# Designing a minibinder for a DUF1858 domain

An arginine stands out on the surface we want to cover, a long, positively charged side chain with a lysine nearby and a patch of hydrophobic residues alongside. The target is a DUF1858 domain-containing protein from Lactobacillales, and our binder is a helical miniprotein of 87 residues. All the structures and binding effects here are predicted by computation, not measured.

The target sequence: MIQIKATTSVYDLVQAYPEIREIMVGIGFTKIAEPGMLNSVGRFVDLTKGARLMGIPFSTIQEAFAQAGYEVITDDK

The starting binder: SYEEDLRDLLEILVNVVLYFFDRKKKMKKKKKKAKKILAKLKKNAEDVDALREARKVVEEAGDAGDGVFQMILLIIERMLEVIKEAQ

Structure prediction before any mutation:
């Protein structure tokens, strides 16, 4: 599995792994995933902040990313 | 935690509001007013009156077709919701 940090901006995540944008759409981050929004607001949002903004459990995000081959790592380690 | 939620939401709000006004070069007065309101929120993220003031300033400067404007409204509404749920 590919490891990604929960604190990396969604803009940087999609730059590194373009398929993440479609994963974001699937979990409900459709507004932020729009190209113009991703290039602007997406620089200020990571998966942790996005979960809080959208009211989505972080575990739901972790599961969706794991199914696509990405392990979401928290910085607590 | 409740406090981490509000801090995360406020961080997004500050950055997005400043980005929004930086793109609007003829709105120096509104940008200055927004910065003062954001400073109040940095001291007290639970300041509902300051959140409503911020929404009003942004509404006066934006329009429904602007995705960044709509995101600011979403963030403010989410913060108000989080505060209400904690009461």
């Amino acid at each position: 599995m590919i490891q990604i940090k929960a604190t990396t901006s969604v803009y940087d995540l999609v730059q590194a792994y373009p398929e993440i944008r479609e994963i974001m759409v699937g979990i409900g981050f459709t507004k932020i995933a729009e190209p113009g929004m991703l290039n602007s607001v997406g620089r200020f949002v990571d998966l942790t902040k996005g979960a809080r903004l959208m009211g989505i459990p972080f575990s739901t995000i972790q599961e969706a990313f794991a199914q696509a081959g990405y392990e979401v790592i928290t910085d607590d380690k | 935690s409740y406090e981490e939620d509000l801090r995360d939401l406020l961080e997004i709000l500050v950055n997005v509001v400043l980005y929004f006004f930086d793109r609007k070069k003829k709105m120096k007065k509104k940008k200055k007013k927004a910065k003062k309101i954001l400073a109040k929120l940095k001291k007290n993220a639970e300041d509902v009156d300051a959140l409503r003031e911020a929404r009003k300033v942004v509404e006066e400067a934006g329009d429904a077709g602007d995705g960044v404007f709509q995101m600011i409204l979403l963030i403010i509404e989410r913060m108000l919701e989080v505060i209400k749920e904690a009461q």

The binder meets the target with two helices. Helix 1 runs from the target's R52 and K49 toward its V41 and F44, while helix 4 lies against the target's M37 and L53. We compare each candidate with the template, meaning the best design so far. Substitutions are always in the binder.

## Around the target's R52 and L53

We begin on helix 4 with G67->N and I75->H. G67 only grazes the target's K31 and M37, while I75 rests against its L53. Predicted affinity falls sharply. The model cannot place this binder with confidence, so there are no new contacts to read. A polar ring may be a poor partner for leucine, or asparagine may sit badly where glycine was; the pair does not tell us which.

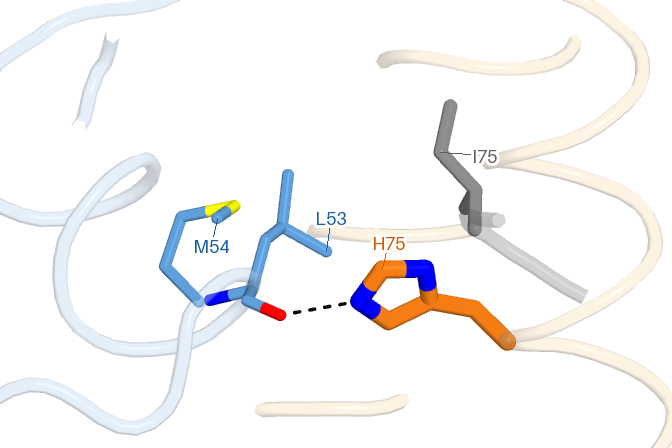
I75->H beside the target's L53 and M54, with the old side chain in gray, the new one in orange and target residues in blue. Each close-up shows one of several predicted models, with close polar atoms joined by dashes; a bond that most other predictions lack is treated as absent in the text.

On helix 1, E4 forms a salt bridge with the target's R52, and E4->D shortens it by one carbon. The modelled interaction is essentially unchanged, so the template stands. D4 hardly reaches the arginine, and the binder's M71 picks up the target's V41. The bridge is probably dispensable because the binder's D5 and D8 also pair with R52.

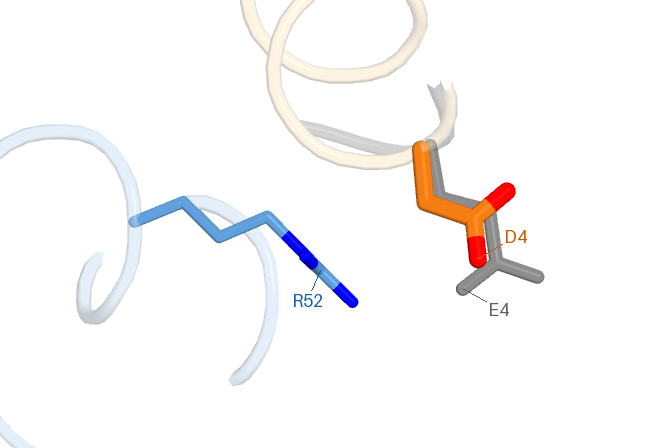
E4->D near the target's R52.

Now take D8->N with Q70->H. D8 lies against the target's K49 and R52 and forms a salt bridge with the latter; Q70 just brushes the target's K31. This candidate is expected to be a weaker binder, and we set it aside. N8 keeps only K49, and H70 finds no lasting partner. Removing a negative charge between two basic residues is the likelier cause, though histidine may contribute.

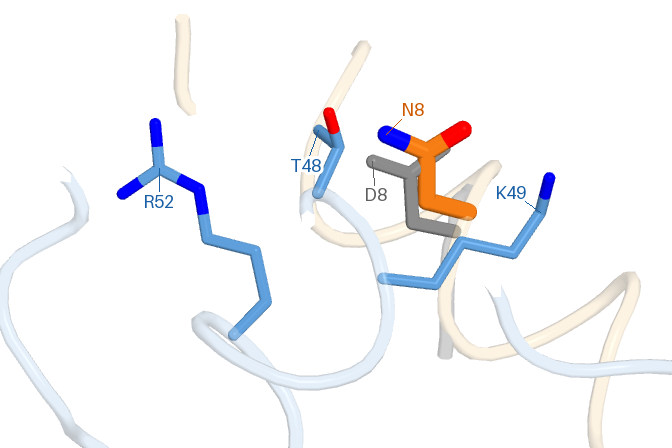
D8->N among the target's T48, K49 and R52.

L9->E and G67->D introduce two acids. L9 sits against the target's L53, and G67 is at the fringe of its K31 and M37. The modelled interaction gets much weaker, and no reliable bound arrangement emerges. Although the site carries positive charge, position 9 faces a leucine, where burying a carboxylate would be costly. We cannot separate that from the effect of D67.

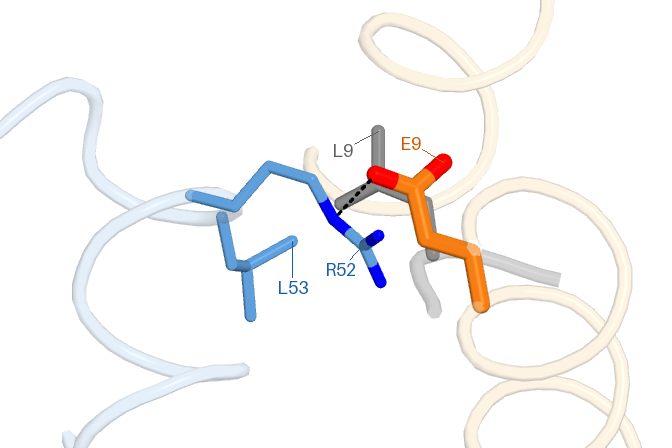
L9->E next to the target's R52 and L53.

## The patch around the target's V41 and F44

Farther along helix 1, Y19 lies across the target's S40 and F44, and the candidate is Y19->K. Predicted affinity falls, so tyrosine stays. Lysine holds on to S40 but loses F44, while the binder's I12 gains the target's V45. A flexible, charged chain is probably a poor replacement for a flat ring beside phenylalanine.

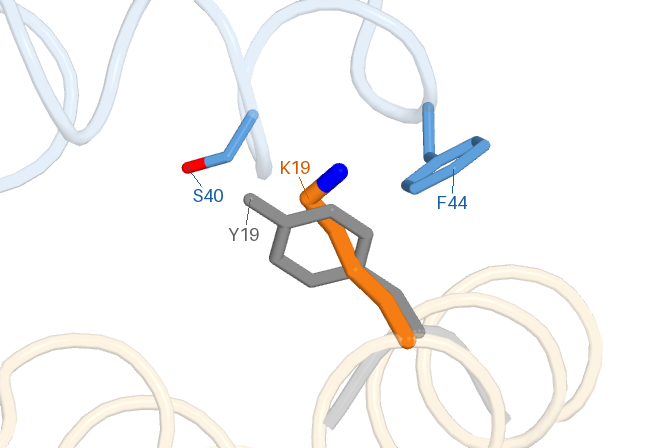
Y19->K with the target's S40 and F44.

Back on helix 4, we have M71->F and L74->Q. M71 touches the target's K31, I32 and M37, and L74 touches its L53. Together they are expected to enhance affinity, and both enter the template. F71 gives up K31 and I32, keeps M37, and reaches V41, V45 and L53. Q74 still meets L53, and the binder's Y19 adds V41. The ring seems to fill a hydrophobic hollow, which makes it the more plausible contributor, but neither substitution is tested alone.

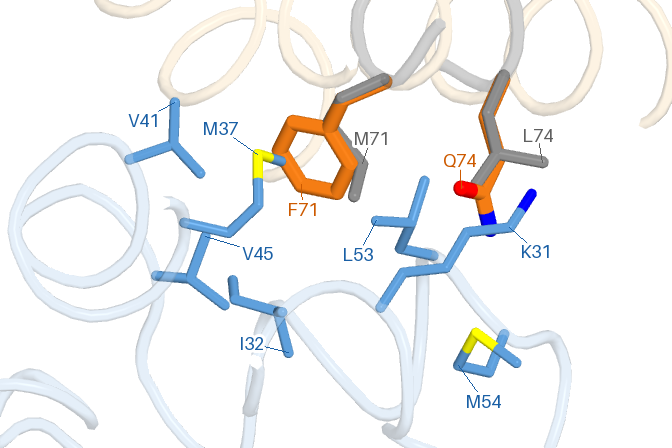
M71->F and L74->Q with the target's K31, I32, M37, V41, V45, L53 and M54.

On this new template, E4 still bridges to the target's R52, and E4->D comes up again. Predicted affinity holds level, and we keep glutamate. As before, aspartate makes only glancing contact, which suggests that this bridge adds little with either version of helix 4.

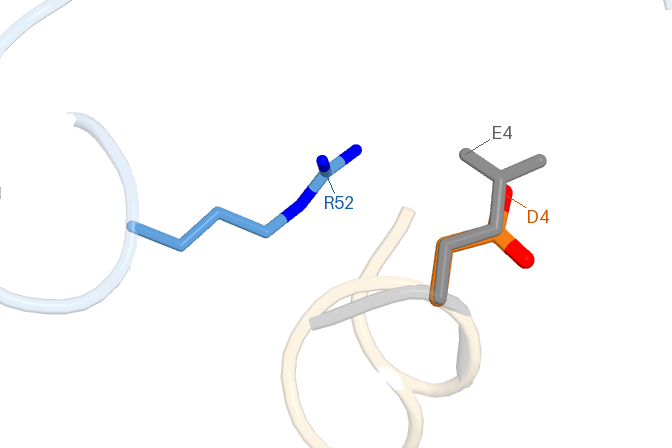
E4->D and the target's R52.

I12->L changes the shape of a side chain without changing its size. The isoleucine leans on the target's K49. The modelled interaction gets stronger, and L12 joins the template. Its main contact is now the target's F44. Leucine branches one carbon farther from the backbone, which may bring its methyl groups to the aromatic ring, and it also tends to suit a helix better.

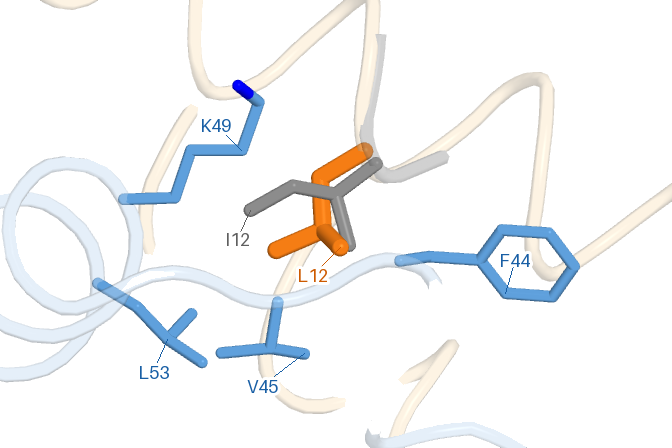
I12->L among the target's F44, V45, K49 and L53.

At the same position, L12->A trims the side chain touching the target's F44 to a single methyl group. We get a large drop in predicted affinity, with no trustworthy placement of the binder, and leucine remains. Alanine is also comfortable in a helix, so the likely problem is missing hydrophobic bulk.

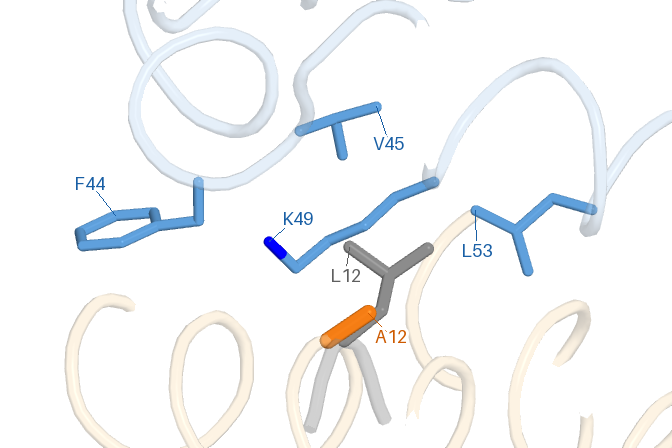
L12->A with the target's F44, V45, K49 and L53.

## Beside the target's K49 and R52

Next come E11->D and G67->K. E11 rests against the target's K49 in a salt bridge, and G67 skims its M37. The pair is expected to leave affinity much as it is, and is not carried forward. D11 preserves the bridge, K67 contacts M37 and pairs with the target's E34, and the binder's L12 adds the target's V45. An exposed salt bridge competes with water, which may be why the new one brings no clear gain. Evidently, position 67 can accept something larger than glycine.

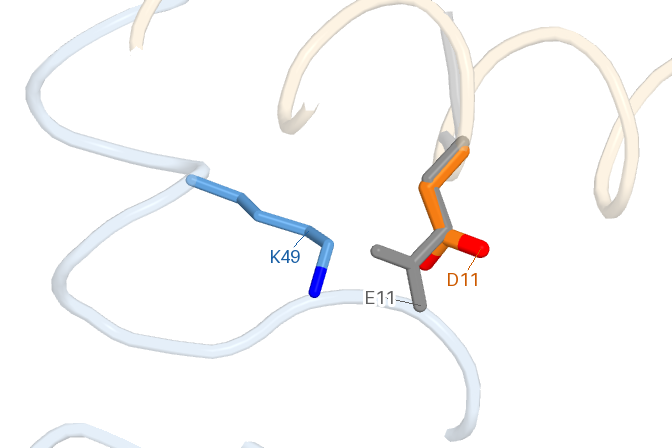
E11->D facing the target's K49.

D8->L and N15->Y make helix 1 more hydrophobic. D8 contacts the target's K49 and bridges to its R52, while N15 touches its F44. These substitutions are expected to reduce affinity, so the template is unchanged. L8 retains only K49, Y15 stays against F44, and L12 gains K49. The binder's E4 also loses its bridge to R52. Both candidates that remove the charge at position 8 have weaker modelled binding, which points to that aspartate, although each carries a second change.

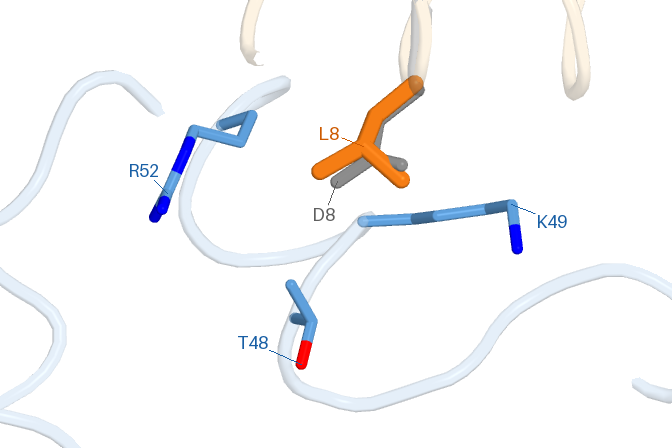
D8->L near the target's T48, K49 and R52.

In the current template, L9 nestles against the target's R52 and L53. What happens with L9->A? The result is expected to be a far weaker binder, and we keep leucine. A9 makes no consistent contact with the target, and the binder's Y19 loses the target's V41. This single substitution suggests that the leucine helps seat the whole helix, consistent with the earlier candidate containing glutamate here.

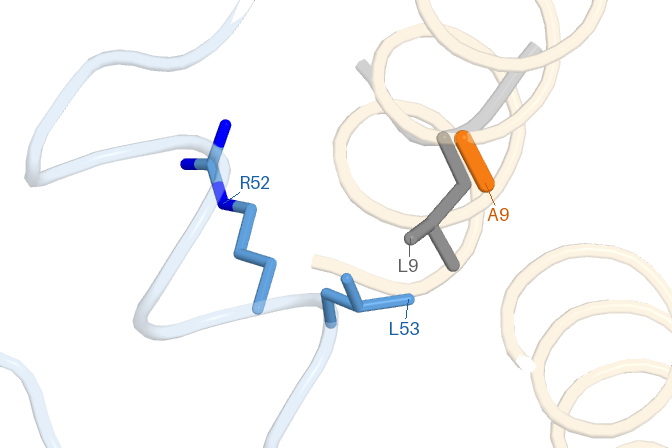
L9->A beside the target's R52 and L53.

## The hollow around the target's V45

F71 contacts the target's M37, V41, V45 and L53, and F71->W enlarges its ring system. Predicted affinity falls steeply, so phenylalanine stays. Tryptophan keeps all those partners and adds the target's I32, while the binder's E4 loses its bridge to R52. The contacts alone do not explain so large a loss. Perhaps the bigger ring crowds the hollow or buries its polar NH without a partner.

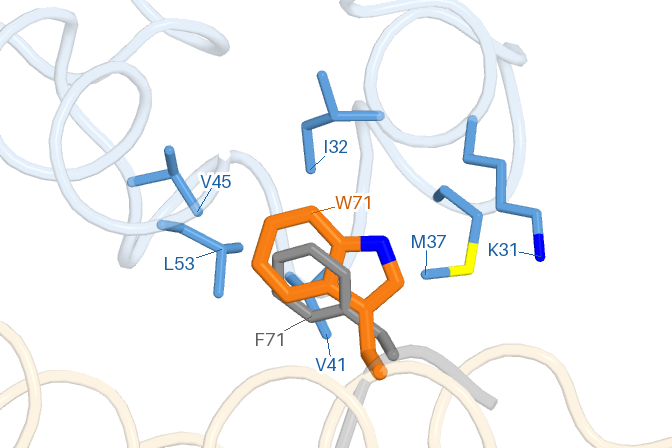
F71->W with the target's K31, I32, M37, V41, V45 and L53.

Consider E4->Q with V16->F. E4 pairs with the target's R52, and V16 touches its V41. The modelled interaction gets weaker, and neither is retained. Q4 scarcely meets R52, while F16 spreads over the target's V41, F44 and V45. Its neighbours rearrange: L12 trades F44 for V45, K49 and L53, and F71 loses V41 and V45. Since the bridge at position 4 has seemed expendable, the likelier cause is two binder rings competing for one surface.

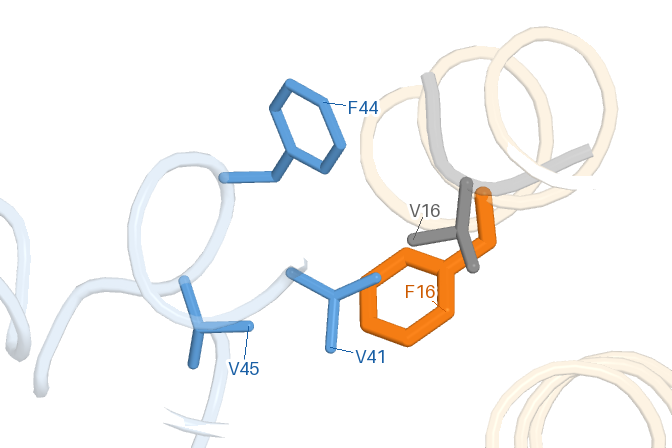
V16->F against the target's V41, F44 and V45.

## The charged rim

E11->D appears again, this time with K35->E. E11 bridges to the target's K49, whereas the binder's K35, on helix 2, has no regular contact with the target. Predicted affinity hardly moves, and the template stands. D11 maintains the bridge, and E35 stays clear of the interface. The target's flexible lysine can apparently accommodate either length of acid.

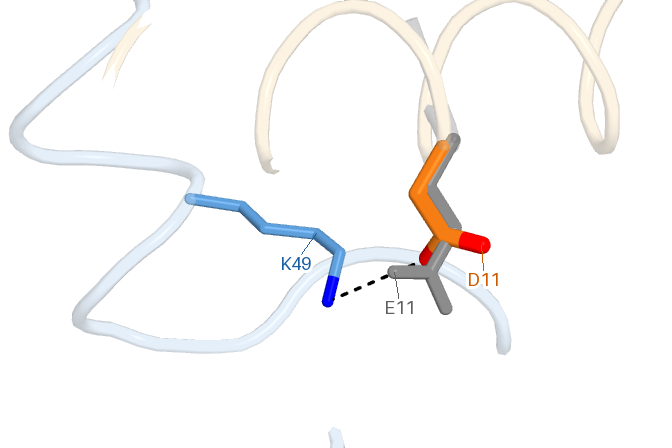
E11->D with the target's K49.

E4->V and D5->E alter two residues that both form salt bridges with the target's R52, with D5 also lying against it. The candidate is expected to bind about as well as the template, which we keep. V4 is almost out of reach, and E5 touches R52 without a salt bridge. The binder's L12 gains the target's V45 and K49, and D8 loses K49 but keeps its bridge to R52. That remaining bridge may be enough, or the added leucine contacts may compensate.

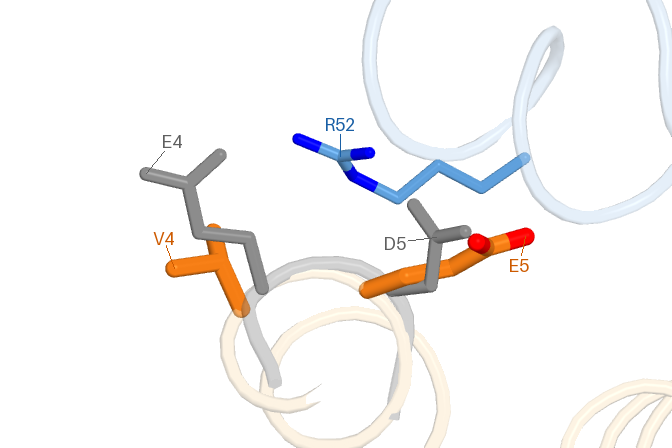
D5->E and E4->V around the target's R52.

## The whole interface

The best design overall carries I12->L, M71->F and L74->Q. It is expected to be a much stronger binder than the starting design, and its interface is predicted with confidence.

Its sequence: SYEEDLRDLLELLVNVVLYFFDRKKKMKKKKKKAKKILAKLKKNAEDVDALREARKVVEEAGDAGDGVFQFILQIIERMLEVIKEAQ

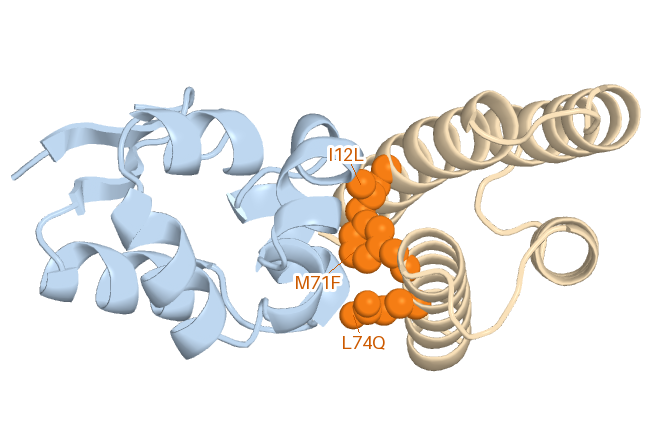
The final complex, with the target in pale blue, the binder in pale orange and the side chains that differ from the start as orange spheres.

So what does this target want? The predictions favor a closely fitted hydrophobic centre: leucine at binder position 9 against the target's R52 and L53, leucine at 12 against F44, and phenylalanine at 71 among M37, V41, V45 and L53. They also favor the ring of the binder's Y19 over the target's F44 and, less certainly, a compact valine at 16. The binder's Q74, I75 and R78 cover the target's L53, with R78 hydrogen bonding to the backbone of R52, though their individual contributions are untested.

At the rim, the predictions favor an acid at binder position 8 for the target's R52. Either acid serves at 11, and positions 4 and 5 look forgiving. They argue against alanine at 9 or 12, lysine at 19 and tryptophan at 71. On evidence from paired substitutions, they also discourage a charge at 9, histidine at 75 and a bulky ring at 16.